# A nanobody against a Prevotella YD repeat protein

How do you grip a surface that mixes strands, short helical turns and loops, where threonines, serines and lysines lie among tryptophans and leucines? Its polar groups are already content in water, so a binder that covers them needs to offer something in return. Our target, a YD repeat-containing protein from an unclassified Prevotella, poses this problem, and we may be looking at just one domain of it.

Here is the target: MRKVVFSILLLMSLSANAQQRQISYVETSSSGSWYHVYDTNGKKITTLAQQSVGELIGWSAEIIVTKSGSWYKILDPQGKTLKTMSEQTLGTVISVSGNTFTSRSGNWISIYDKTGRKISSRPAN

Here is the starting nanobody: QVQLQESGGGLVQAGGSLRLSCAVSGIIFSIYDMYWYRQAPGKQRELVAIITSGGSTDYADSAKGRFTISRDNTKNTVYLQMDNLKPEDTAVYYCNAQDRLLAYWGQGTQVTVSS

Here is the predicted structure of the unmutated complex.
Amino acid sequence: MRKVVFSILLLMSLSANAQQRQISYVETSSSGSWYHVYDTNGKKITTLAQQSVGELIGWSAEIIVTKSGSWYKILDPQGKTLKTMSEQTLGTVISVSGNTFTSRSGNWISIYDKTGRKISSRPAN
Amino acid sequence: QVQLQESGGGLVQAGGSLRLSCAVSGIIFSIYDMYWYRQAPGKQRELVAIITSGGSTDYADSAKGRFTISRDNTKNTVYLQMDNLKPEDTAVYYCNAQDRLLAYWGQGTQVTVSS
């Protein structure tokens, strides 16, 4: 019984040290060529090249949204592409929060999850 | 030296099919997102299909339901299966590889769809 409890506590302590990094801020370099992504401890998670990922639209603790041409990219904190979606589908991304982002297309406001699934939509006020 | 080499283009009649391939060397292919673009005469280059390093796909509206992007990470190759081809699909098709830092382009392969 004590060996099992000790093993569980050790596994839980190793899980607590997992690299679950959340974004504290994204710094655009003075040239505009680079986006430096920092975690909540002020350490750099990764760097994104504007030439590759496109223009920075917004970010949250969980995701980054960029736009290249008429296509949005939804990135994780490490810069891995989770989803791409057309501007024709989304319209204009107006905010990024948690694991979601919000877009406006004509008179409609829509909320999407980070996999590009529409969660809700409503007429704009 | 990074190389993206498209193949499989050619002349095909409307309603026919083609399968494009893009063989990639000089990068760790599995971490790159792969794209197919096309450019018709007198038009701007447009995105056709995307497959992320994680396998998520997306398509331009003009391609949905007719084109299928896939990848084989063991062969460092991305494919575009094009079915029910139409004359408006006539273009040079380019593959493109991107990660968070870098982007690479192939030289393109001509697809011509006759009526």
């Amino acid at each position: 019984m004590r060996k099992v409890v000790f093993s569980i506590l050790l596994l839980m302590s190793l899980s607590a040290n997992a690299q679950q990094r959340q974004i504290s801020y994204v710094e655009t370099s003075s040239s505009g060529s680079w986006y430096h992504v920092y975690d909540t401890n002020g350490k750099k998670i990764t760097t994104l090249a504007q030439q590759s990922v496109g223009e920075l639209i917004g970010w949250s603790a969980e995701i980054i949204v960029t736009k290249s041409g008429s296509w949005y990219k939804i990135l994780d904190p490490q810069g891995k592409t989770l989803k791409t979606m057309s501007e024709q589908t989304l319209g204009t991304v107006i905010s990024v929060s948690g694991n979601t982002f919000t877009s406006r297309s004509g008179n409609w406001i829509s909320i999407y999850d980070k996999t590009g699934r529409k969660i809700s939509s409503r007429p704009a006020n | 030296q990074v190389q993206l080499q498209e193949s499989g283009g050619g002349l095909v009649q409307a309603g026919g099919s083609l399968r494009l391939s893009c063989a990639v060397s000089g990068i760790i292919f599995s971490i790159y997102d792969m794209y197919w673009y096309r450019q018709a005469p007198g038009k701007q280059r447009e995105l056709v299909a995307i497959i992320t390093s994680g396998g998520s796909t997306d398509y331009a509206d003009s391609a949905k339901g007719r084109f299928t992007i896939s990848r084989d990470n063991t062969k460092n190759t991305v494919y575009l299966q094009m079915d029910n081809l139409k004359p408006e699909d006539t273009a040079v098709y380019y593959c493109n590889a991107q990660d968070r830092l870098l982007a690479y382009w192939g030289q393109g392969t001509q697809v011509t769809v006759s009526s």

Every structure and outcome here is computed, and none has been checked by experiment. Numbering runs sequentially along each chain, without an antibody scheme.

At the start, the binder's CDR3 loop lies along target T46 to A49 and reaches target S52. CDR2 meets target T81, K83 and T84, while CDR1 hydrogen-bonds to target T81 and K73. The framework adds contacts with target W71 and Q88. A script picks the mutations, always in the binder, and each round builds on the best design so far and is compared with it.

## 1. D33N, S53Y, G54Q and D99L

We begin with D33N, S53Y, G54Q and D99L, and the predicted effect is strongly negative. Binder D33 in CDR1 had hydrogen-bonded to target T81, S53 and G54 in CDR2 had grazed target K80, and the backbone of D99 in CDR3 had bonded to target S52. Now the nanobody cannot be placed reliably. Lost charge or added bulk could be responsible, and we keep the starting design.

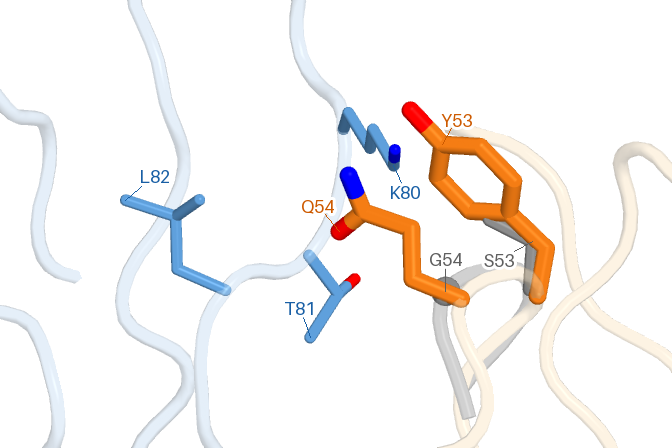
G54Q and S53Y near target K80, T81 and L82, overlaid on the earlier pose, with old side chains gray, new ones orange and target residues blue. The close-ups each come from a single predicted structure, whose polar contacts are dashed; the text counts only contacts that most of the models share.

## 2. D33N and S56D

Pairing D33N with S56D is expected to reduce affinity sharply, and again no dependable complex emerges. Asparagine at binder 33 is a weaker hydrogen-bond acceptor than aspartate for target T81. Meanwhile, binder S56 in CDR2, which only brushed target L82 and K83, acquires a charge. Either change could matter, and we drop both.

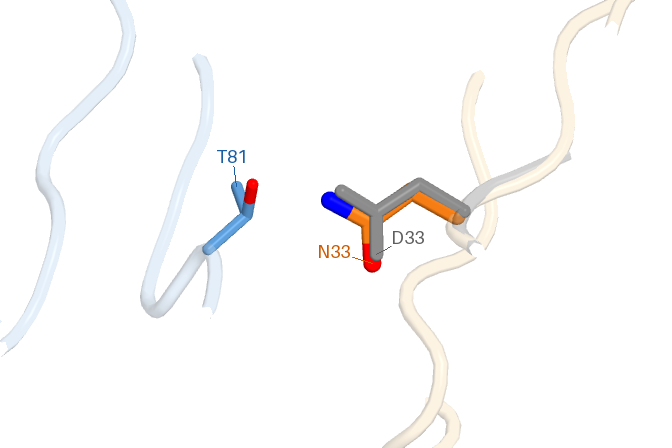
D33N beside target T81, overlaid on the earlier pose.

## 3. I50T

Next comes I50T alone, and the modelled interaction gets stronger. This CDR2 residue rests against target T84 both before and after, and binder D58 now settles against T84 too. Threonine keeps isoleucine's branched shape but is smaller and more polar, which may suit a threonine partner and leave room for D58. We carry I50T forward.

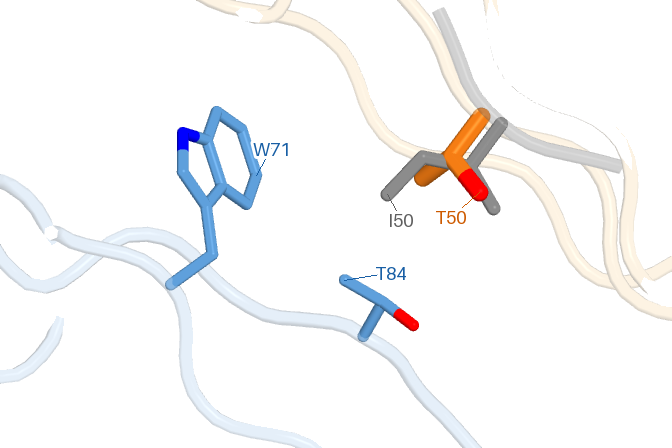
I50T with target W71 and T84.

## 4. T50I, S53G, Q98M and L101V

With T50I, S53G, Q98M and L101V, the design is far inferior by the score, and its position on the target is uncertain. T50I undoes the previous gain. In CDR3, methionine cannot reproduce the hydrogen bond from binder Q98 to target K73, and valine shortens the leucine that lay against target T47. We keep none of these.

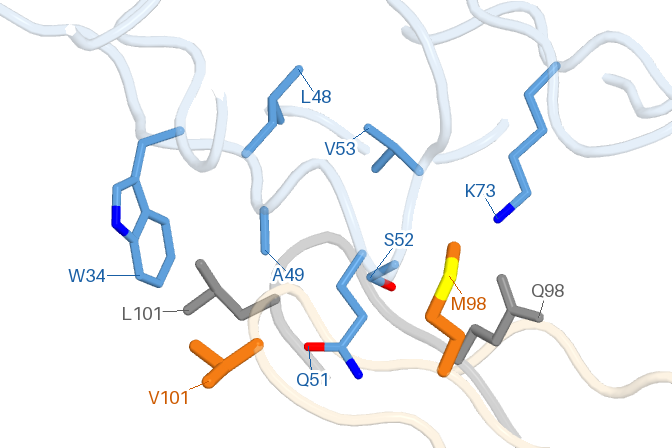
L101V and Q98M near target W34, A49, S52 and K73, overlaid on the earlier pose.

## 5. S53G, Q98M, L101V and L102G

Now S53G, Q98M and L101V come with L102G, and the predicted effect is again strongly negative. This time we have contacts to inspect. Binder M98 only skims target S52 and K73, V101 loses the close fit against target T47, and G53 has no lasting partner. CDR3 appears to have loosened, perhaps helped by glycine's flexibility at 102. The I50T design stays.

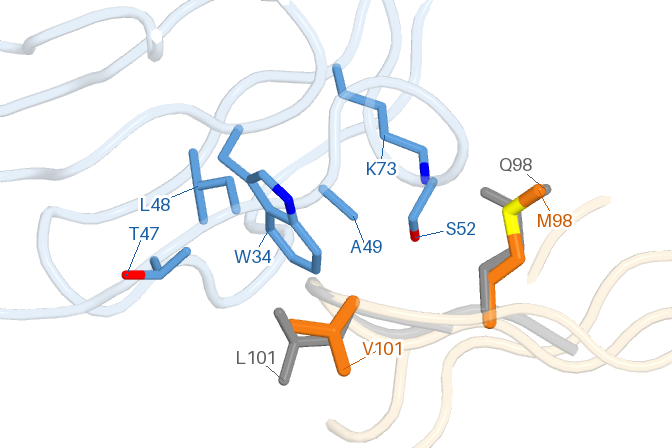
L101V and Q98M with target W34, T47, S52 and K73.

## 6. D99L

On its own, D99L is expected to reduce affinity greatly, and it leaves no trustworthy pose. Binder D99 bonded to target S52 through its backbone, which leucine also has, so the contacts don't explain the loss. The aspartate may help shape CDR3. This mutation could also have been enough to spoil round 1, and we keep D99.

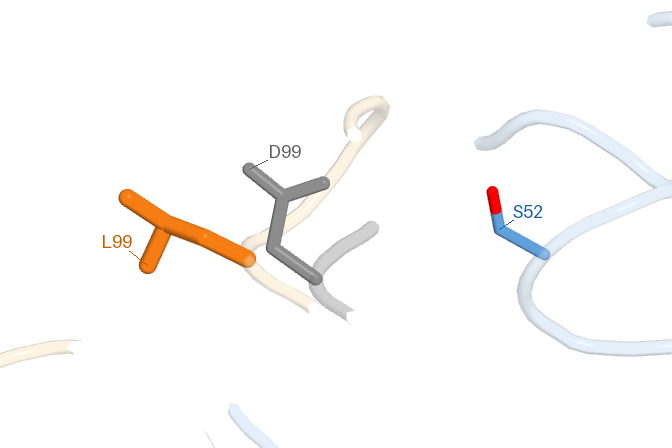
D99L beside target S52.

## 7. Q98T and A103L

Q98T and A103L together give a design that is superior by the score. Binder 98 trades its hydrogen bond to target K73 for a snug contact with target S52. Binder 103, previously without a steady partner, now just reaches target Q51 and S52, and the backbone of binder L101 gains a bond to S52. CDR3 seems better seated against this helical turn. We can't divide the credit, and both mutations go forward.

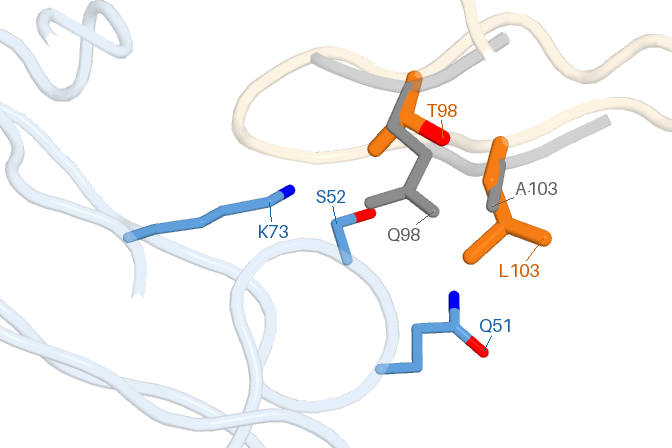
Q98T and A103L with target Q51, S52 and K73.

## 8. D33H, S53D, R100Q and L102H

We try D33H, S53D, R100Q and L102H, and the modelled interaction gets much weaker, with no convincing placement. Look at what binder R100 was doing: hydrogen-bonding to target T46 and the backbone of T47, lying against L48, and pairing backbones with A49. Glutamine lacks its reach and charge. But binder D33, the partner of target T81, is also gone, so the cause stays open. We discard the set.

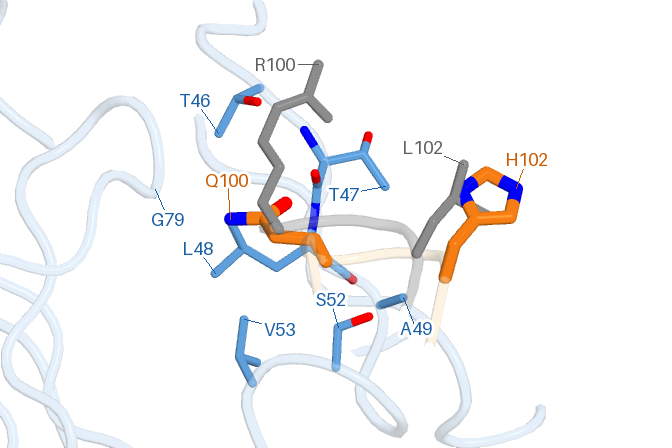
R100Q and L102H near target T46 to A49 and S52, overlaid on the earlier pose.

## 9. Y35W and S56H

For Y35W with S56H, the predicted effect is heavily negative, and the binding arrangement is unresolved. Binder Y35 in CDR1 had hydrogen-bonded to target K73. Tryptophan is larger and lacks the hydroxyl, so crowding is plausible, though histidine also adds bulk beside target L82 and K83. Neither mutation is kept.

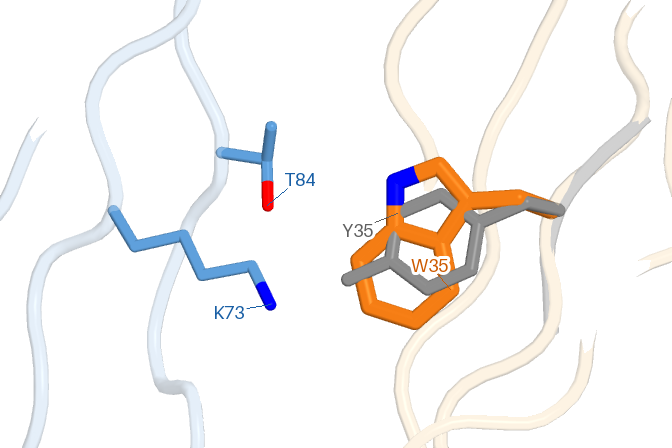
Y35W near target K73 and T84, overlaid on the earlier pose.

## 10. R100G and L103Q

R100G with L103Q is far inferior by the score. Binder G100 still pairs backbones with target A49 but loses the arginine's contacts with target T46, T47 and L48. Nearby, binder T98 and D99 let go of target S52, and L101 leaves target T47. Binder Q103 does bond to the backbone of target Q51, and Y35 packs against target K73, but these don't compensate. The arginine probably anchors the loop, although it hasn't changed alone. We stay with round 7.

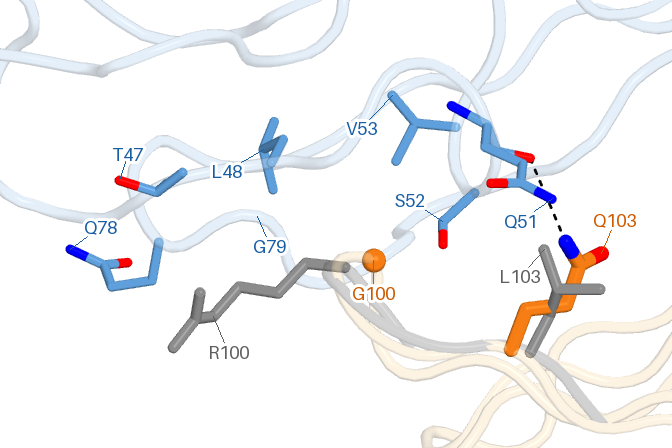
R100G and L103Q with target T47, L48, Q51 and S52.

## 11. T50I, D58K, T98F and L101V

Combining T50I, D58K, T98F and L101V is expected to reduce affinity steeply, and no credible pose remains. D58K reverses the charge of a CDR2 residue lying against target W71 and T84, close to the positive K83. T98F puts a large ring where threonine fitted against target S52, and L101V again shortens the partner of target T47. With several suspects, we set all four aside.

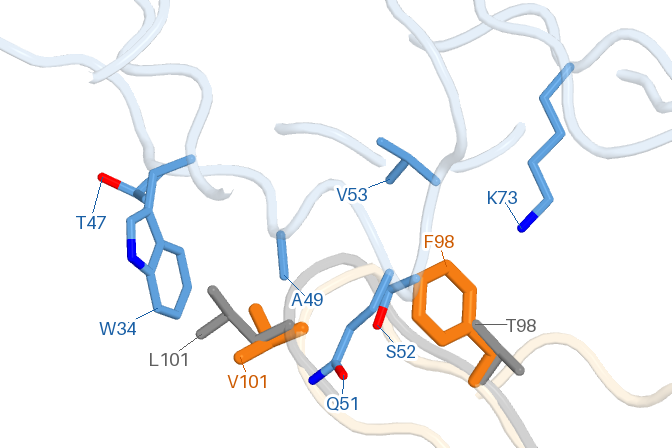
L101V and T98F near target T47, A49, S52 and K73, overlaid on the earlier pose.

## 12. T52V and L103V

T52V and L103V leave the modelled interaction essentially unchanged. In CDR2, valine has nearly threonine's shape and keeps the contact with target T81. Binder V103 fits against target S52, but L101 and L102 lose their backbone bonds to it. Gains and losses may cancel, and the best design so far stands.

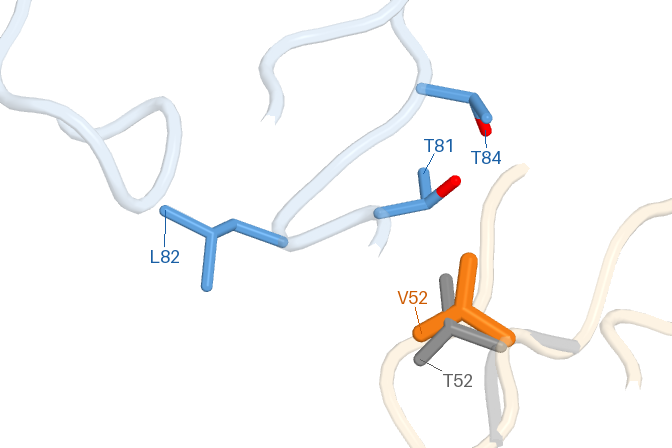
T52V with target T81, L82 and T84.

## 13. S53Q and L101Y

With S53Q and L101Y, the predicted effect is negative. Binder Q53 makes fuller contact with target K80, and Y101 keeps leucine's contacts with target T47 and S52. However, binder R100 loses its bond to the backbone of T47. Perhaps the larger ring nudges its neighbour, though the glutamine could contribute. We take neither.

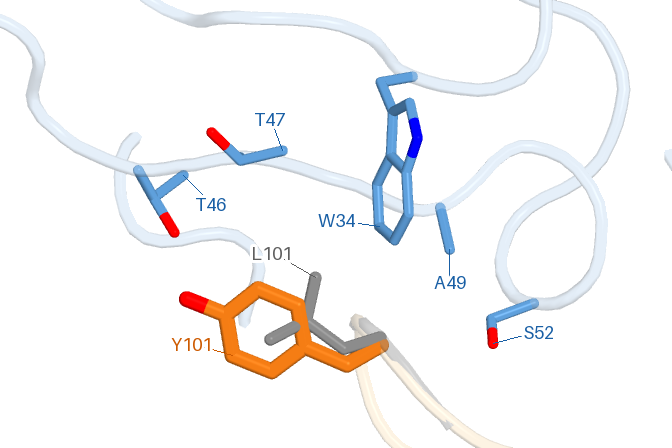
L101Y with target W34, T46, T47 and S52.

## 14. T52Y, G54W, T98R and L101H

When T52Y, G54W, T98R and L101H arrive together, the modelled interaction becomes far weaker and the pose is in doubt. CDR2 takes on large rings near target K80 and T81. In CDR3, a long, positive arginine replaces the threonine beside target S52, not far from target K73, and a polar ring replaces the leucine on target T47. Crowding or repulsion could explain the result, and we keep the round 7 design.

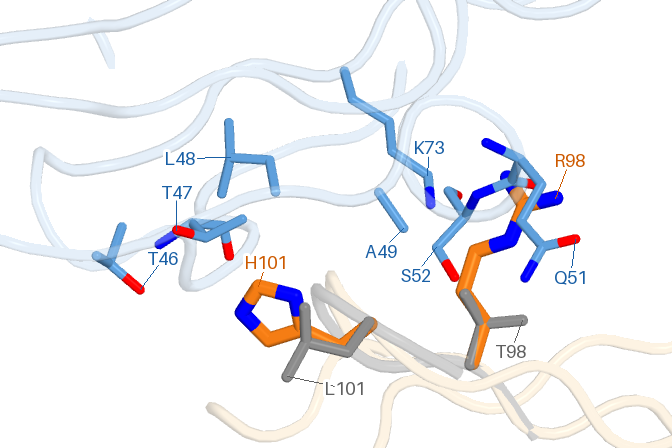
L101H and T98R near target T47, S52 and K73, overlaid on the earlier pose.

## 15. T52N

By itself, T52N is about level by the score. The asparagine stays against target T81 and adds hydrogen bonds to the backbone of T81 and L82. Binder D58 gains a salt bridge to target K83 but leaves target W71. New polar bonds must pay for displaced water, which may be why we see no net gain. We don't adopt it here.

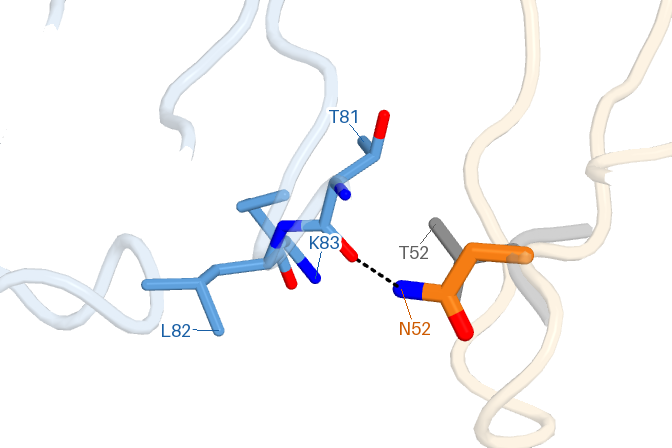
T52N with target T81, L82 and K83.

## 16. Y35A, T52N, S53T and L102R

The combination of Y35A, T52N, S53T and L102R is expected to enhance affinity. Binder A35 gives up the bond to target K73, T53 has no steady contact, and R102 keeps the backbone bond to target S52. Binder N52 bonds to the backbone of target T81. Binder D58 leaves target W71, packs and forms a salt bridge with target K83, and bonds to the backbone of T84. Binder T57 and L101 lose their backbone bonds to target K83 and S52, respectively.

Removing the tyrosine may let the surfaces settle differently. Since T52N alone was neutral, the gain seems to need at least one of its companions, and we keep all four.

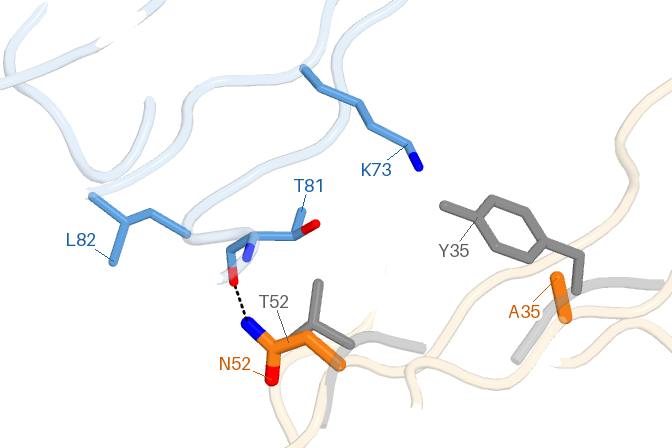
T52N and Y35A with target K73, T81 and L82.

## What the predictions favor

The best design overall comes from round 16 and carries Y35A, I50T, T52N, S53T, Q98T, L102R and A103L. It is far superior to the start by the score, and its interface is predicted with confidence.

Here is its sequence: QVQLQESGGGLVQAGGSLRLSCAVSGIIFSIYDMAWYRQAPGKQRELVATINTGGSTDYADSAKGRFTISRDNTKNTVYLQMDNLKPEDTAVYYCNATDRLRLYWGQGTQVTVSS

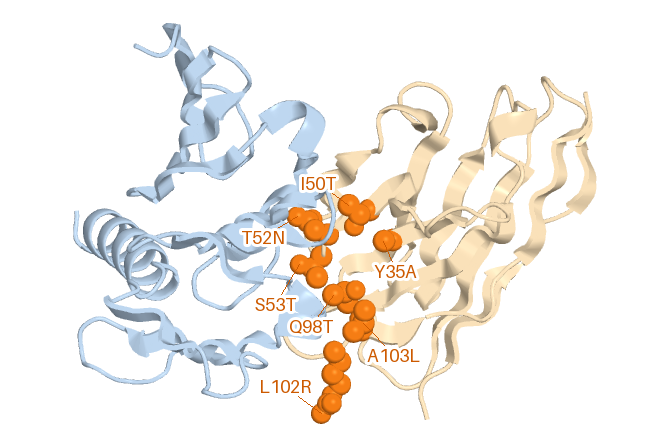
The whole final complex, with the target pale blue, the binder pale orange and side chains that differ from the start as orange spheres.

So what does this target want? Along its T46 to A49 strand, the predictions favor a long hydrogen-bond donor, arginine, at binder 100, with leucine at 101. Around target Q51 and S52, they favor a compact threonine at binder 98, an aliphatic residue at 103, and backbone bonds from 99 and 102. Aspartate at 99 matters for reasons we can't see, while 102 accepts leucine or arginine.

Along target T81 to T84, they favor modest, polar side chains: aspartate at binder 33, threonine at 50, and aspartate at 58 to meet target K83. Binder 52 tolerates threonine, valine or asparagine. Framework L47 and A60 cover target W71, and the initial hydrogen bonds to target K73 prove dispensable.

The predictions argue most directly against leucine at binder 99 and isoleucine at 50. More tentatively, because these changes always came with others, they discourage replacing binder D33, D58, R100 or L101, and putting bulky residues at 35, 52, 54 or 98.